Student: The target is a DUF768 domain-containing protein from an unclassified Mesorhizobium.

Target sequence: MAKARTRDSISAFECDVIRQAFLRWVAEDNPPEEHRRPAVKHIVRIMSGNETIDPDMLDWIVRKEP

Starting antibody Fv: VH: EVQLVQSGAEVKKPGSSVKVSCKASGYSFSNSTISWVRQAPGQGLEWMGEIIPLFDKAYYAQKFQGRVTITADESTSTAYMELSSLRSEDTAVYYCARERLFATTLELYWGQGTLVTVSS VL: NFMLTQPHSVSESPGKTVTISCTRSSGSIDSDFLQWYQQRPGSAPTTVIYRGNNRQSGVPDRFSGSIDSSSNSASLTISGLKTEDEADYYCQSYDGSIREAVFGGGTKLTVL

Tutor: Every structure and change in binding here comes from computation, not measurement.

Student: Numbering sequentially along each chain, the first design is VH Ala103Phe, in CDR-H3. The alanine only grazes target Trp25. What happens?

Tutor: The replacement is predicted to be neutral, so the starting design remains the template. Phenylalanine merely brushes target Trp25 and Ala39, apparently burying little of its ring.

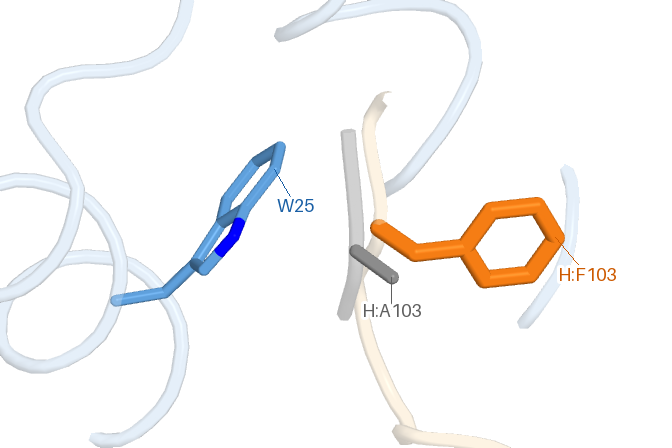
VH Ala103Phe near target Trp25, with the old side chain gray, the new one orange and the target blue. Here and below, any dashes link polar atoms that lie close in one sampled model; the text follows the consensus of the predictions, so the two can differ.

Student: What about VL Gly96Val, in CDR-L3? The glycine lightly touches target Gly49 and Asn50.

Tutor: This design is predicted to bind much more tightly and becomes the template. Valine packs against target Arg45, Gly49, Asn50 and Glu51, probably filling space that glycine leaves empty. Elsewhere, VL Asp32 gains a salt bridge to target Arg45, while VH Glu99 loses its hydrogen bond to target His42.

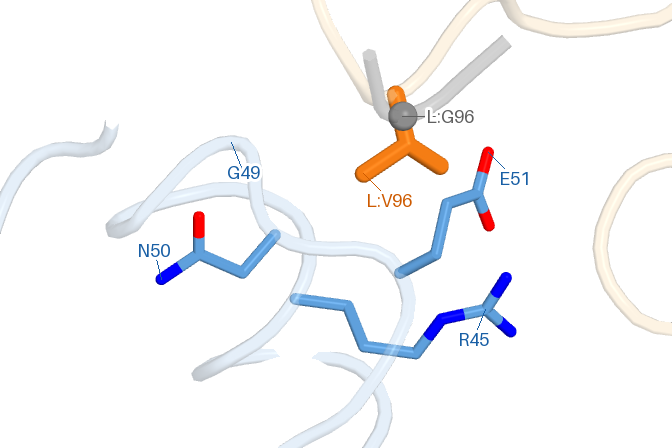
VL Gly96Val with target Arg45, Gly49, Asn50 and Glu51.

Student: VH Phe55, in CDR-H2, rests on target Glu14, Val17, Ile18 and Met47. How does Phe55Asn fare?

Tutor: It is expected to reduce affinity and is dropped. Of those partners, asparagine keeps only Met47. A small polar amide seems a poor cover for this largely hydrophobic helical surface.

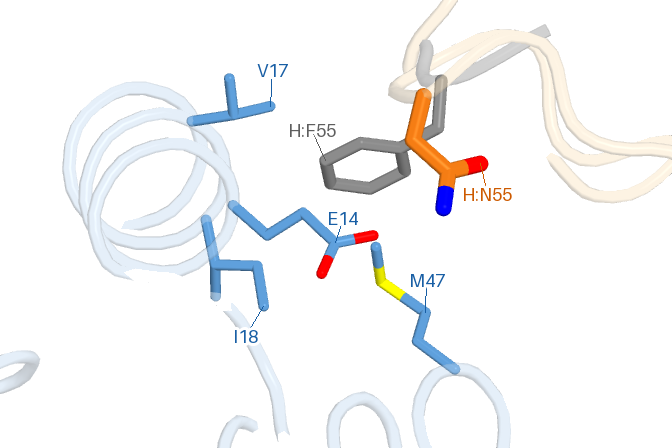
VH Phe55Asn with target Glu14, Val17, Ile18 and Met47.

Student: And VH Phe55Leu, on that same patch?

Tutor: Predicted binding is about the same, so phenylalanine stays. Leucine misses target Glu14 but still covers Val17, Ile18 and Met47, suggesting that nonpolar packing matters more than aromaticity.

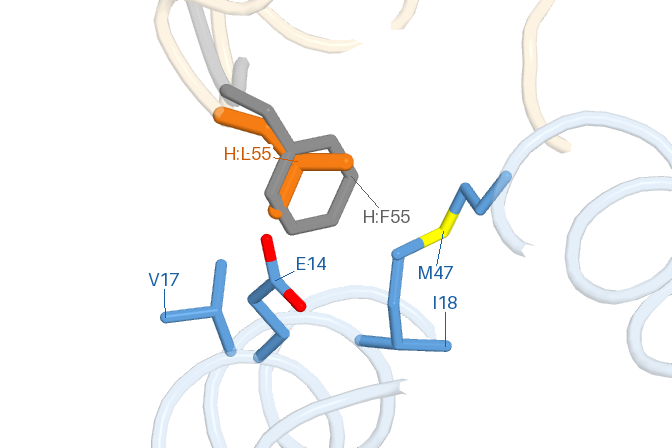
VH Phe55Leu with target Glu14, Val17, Ile18 and Met47.

Student: VL Ile98, in CDR-L3, has no consistent target contact. What does Ile98Val do?

Tutor: The calculation has no real preference, and the template stands. Valine meets target Arg5, but that contact appears to add little.

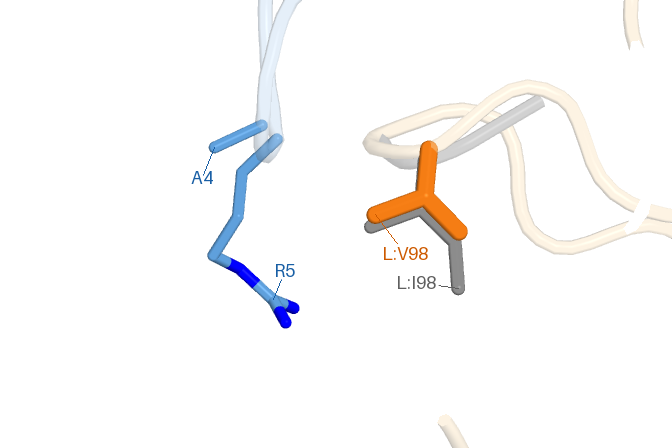
VL Ile98Val near target Ala4 and Arg5.

Student: Next door, VL Arg99 forms a salt bridge with target Asp8, hydrogen-bonds to the backbone of target Ile46, Met47 and Ser48, and lies against Gly49. What about Arg99Gly?

Tutor: That design is predicted to bind more weakly, so arginine is retained. Glycine offers only a backbone hydrogen bond to target Arg7. New contacts elsewhere, including a salt bridge from VH Arg100 to target Asp29, apparently cannot replace the network made by the long, charged side chain.

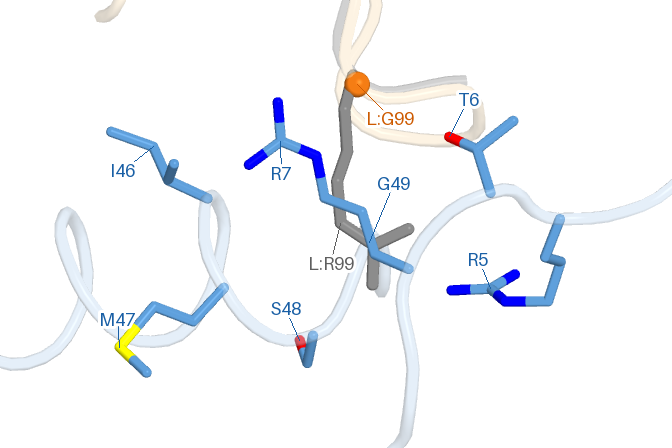
VL Arg99Gly with target Arg5 to Arg7 and Ile46 to Gly49.

Student: VL Val96 sits against target Arg45, Gly49, Asn50 and Glu51. How does Val96His compare?

Tutor: It is disfavored by the calculation, and valine stays. Histidine hydrogen-bonds to target Arg45 and still meets Glu51, but gives up Gly49 and Asn50. VL Arg99 also loses its bond to the target Ile46 backbone. Compact valine probably fits this target loop better than a larger polar ring.

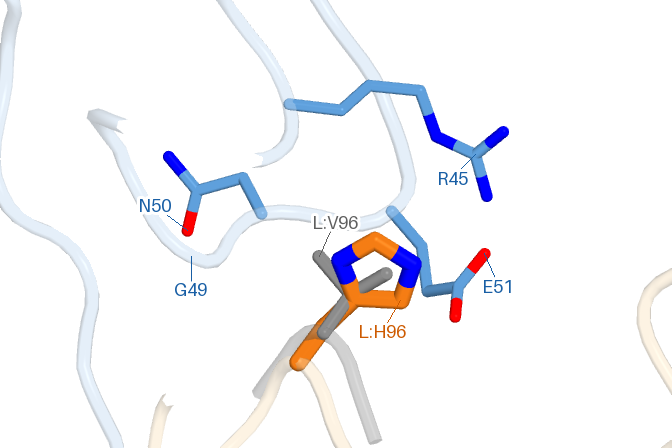
VL Val96His with target Arg45, Gly49, Asn50 and Glu51.

Student: VH Phe55Tyr adds a hydroxyl to the ring covering target Glu14, Val17, Ile18 and Met47. What follows?

Tutor: It is expected to hurt and is not kept. Tyrosine holds only target Met47, and the salt bridge from VH Lys57 to target Glu14 disappears. The hydroxyl may be hard to bury here, consistent with the asparagine result.

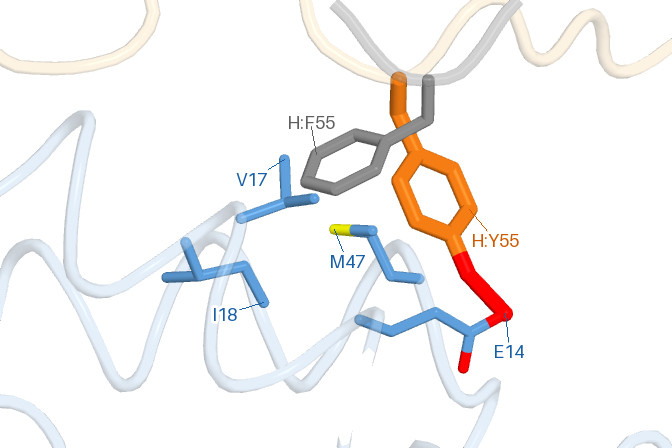
VH Phe55Tyr with target Glu14, Val17, Ile18 and Met47.

Student: VL Asp32, in CDR-L1, has that salt bridge to target Arg45. What is the effect of Asp32Asn?

Tutor: Affinity is expected to stay about level, leaving the template as it is. Asparagine only skims target His42 and Arg45. The bridge may be dispensable because VL Asp30 also pairs with that arginine.

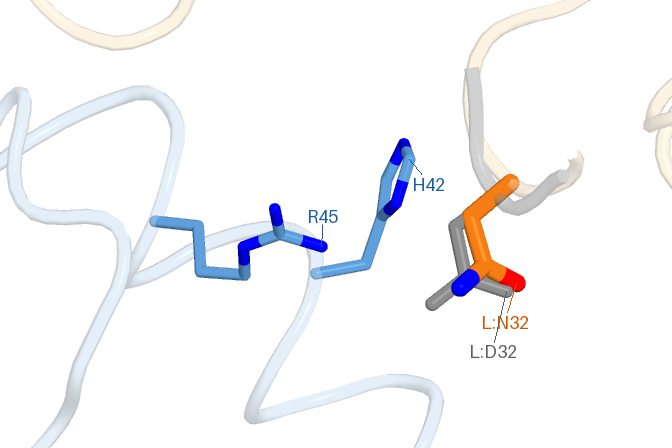
VL Asp32Asn near target His42 and Arg45.

Student: What about VL Ile98Ala, where the isoleucine has no lasting partner on the target?

Tutor: It is predicted to be neutral and is not adopted. Alanine finds no lasting partner either, so this side chain seems to matter little for binding.

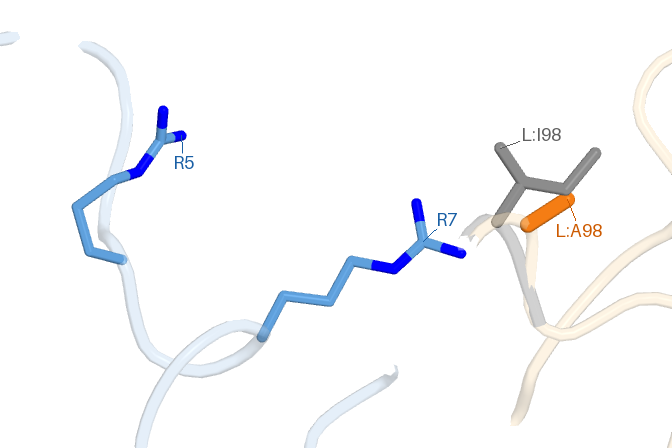
VL Ile98Ala near target Arg5 and Arg7.

Student: VH Thr33, in CDR-H1, also lacks a stable target contact. How does Thr33Leu do?

Tutor: It is expected to enhance affinity and joins VL Gly96Val in the template. Leucine just reaches target Ile46, while VH Phe102 loses contact with target Ala39 and Val40. Extra nonpolar surface beside Ile46 might help, but the contacts do not really explain the gain.

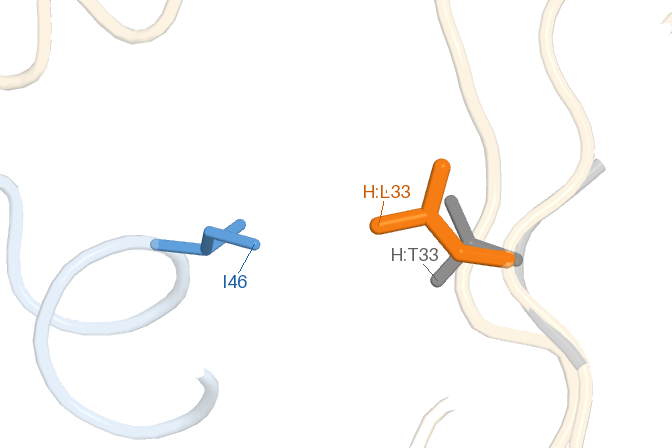
VH Thr33Leu near target Ile46.

Student: Back at VH Ala103, which grazes target Trp25, what does Ala103Pro do?

Tutor: It is favored by the calculation and enters the template. Proline only brushes target Trp25 and Ala39, as phenylalanine does. The benefit may instead come from its ring restricting the CDR-H3 backbone to a suitable shape.

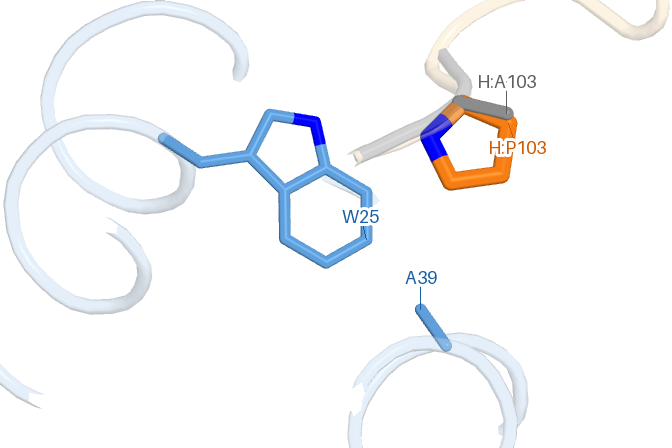
VH Ala103Pro near target Trp25 and Ala39.

Student: In this template, VH Phe55 still covers target Glu14, Val17, Ile18 and Met47. How does Phe55Leu fare here?

Tutor: It is again predicted to be neutral, and phenylalanine remains. Leucine keeps all those partners except Ile18, and VH Leu54 picks up target Ala21. Either hydrophobic side chain seems adequate.

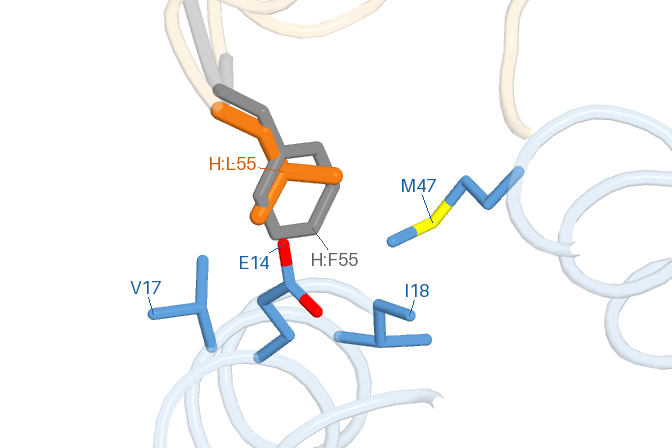
VH Phe55Leu beside target Glu14, Val17, Ile18 and Met47.

Student: VH Thr104, in CDR-H3, hydrogen-bonds to target Trp25 and Asp29 and packs against the latter. What about Thr104Trp?

Tutor: This design is predicted to bind far more weakly and is set aside. Tryptophan lies against target Trp25, Pro31, Pro32 and His35, but the hydrogen bonds are gone, and VL Arg51 no longer packs against target His42. The bulky ring probably shifts the fit, and its new packing does not repay the loss.

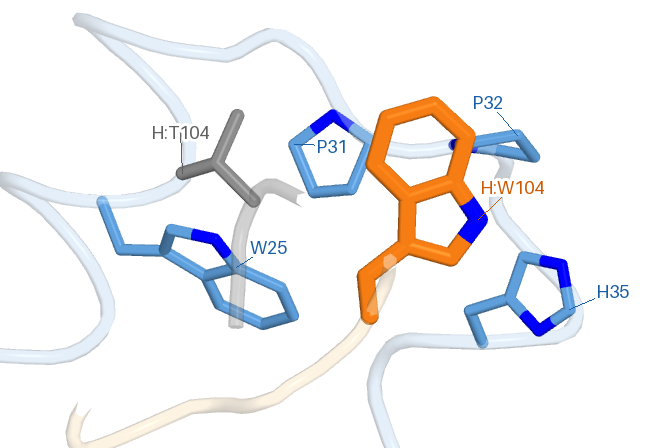
VH Thr104Trp with target Trp25, Pro31, Pro32 and His35, the old binder overlaid on the new pose.

Student: And VL Asp32His, replacing the aspartate paired with target Arg45?

Tutor: It is expected neither to help nor to hurt, so aspartate stays. Histidine makes only glancing contact with target His42 and Arg45, while VL Glu100 gains a salt bridge to target Lys3. As with asparagine, the negative charge here looks optional.

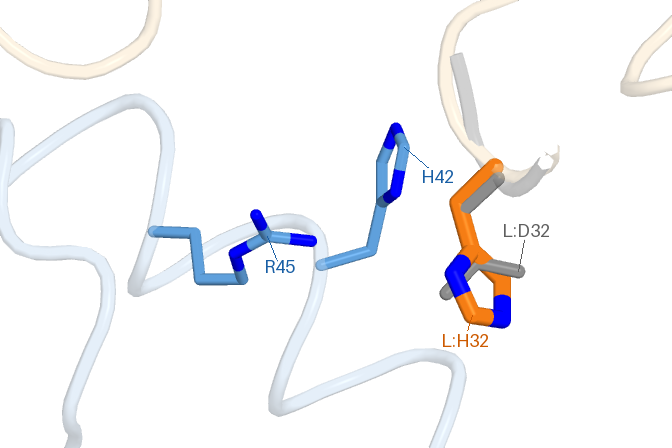
VL Asp32His near target His42 and Arg45.

Student: Which design ranks highest overall?

Tutor: The one combining VH Thr33Leu/Ala103Pro with VL Gly96Val. It is predicted to bind much more tightly than the start, and its interface is modelled with confidence.

Its sequence: VH: EVQLVQSGAEVKKPGSSVKVSCKASGYSFSNSLISWVRQAPGQGLEWMGEIIPLFDKAYYAQKFQGRVTITADESTSTAYMELSSLRSEDTAVYYCARERLFPTTLELYWGQGTLVTVSS VL: NFMLTQPHSVSESPGKTVTISCTRSSGSIDSDFLQWYQQRPGSAPTTVIYRGNNRQSGVPDRFSGSIDSSSNSASLTISGLKTEDEADYYCQSYDVSIREAVFGGGTKLTVL

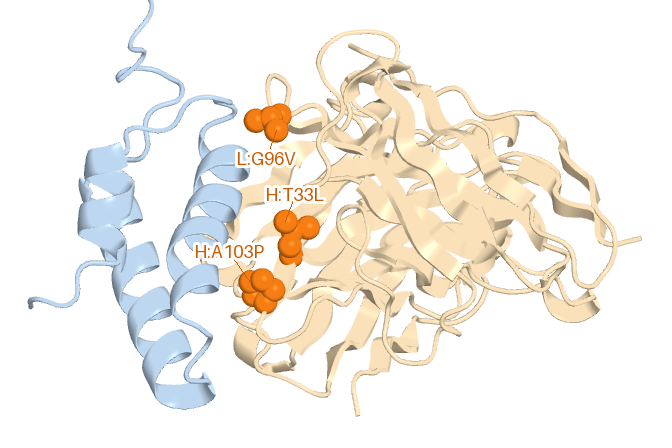
The whole final complex, with the target pale blue, the binder pale orange and side chains differing from the start as orange spheres.

Student: So what does this target want from a binder?

Tutor: The predictions favor nonpolar cover for its helices, with phenylalanine or leucine at VH 55 over target Val17 and Met47. In the model, VH Leu101 and Phe102 also meet target Ile43, with Phe102 reaching Ala21, Phe22 and Trp25, though no replacement tests them.

Around the target's Gly49 loop, they favor compact valine at VL 96 and arginine at VL 99, which engages target Asp8 and the backbone. They also prefer leucine at VH 33, proline at VH 103 and small, hydrogen-bonding threonine at VH 104. VL 32 and VL 98 tolerate the replacements tried.

They disfavor polar groups at VH 55, histidine at VL 96, glycine at VL 99 and, most strongly, bulky tryptophan at VH 104.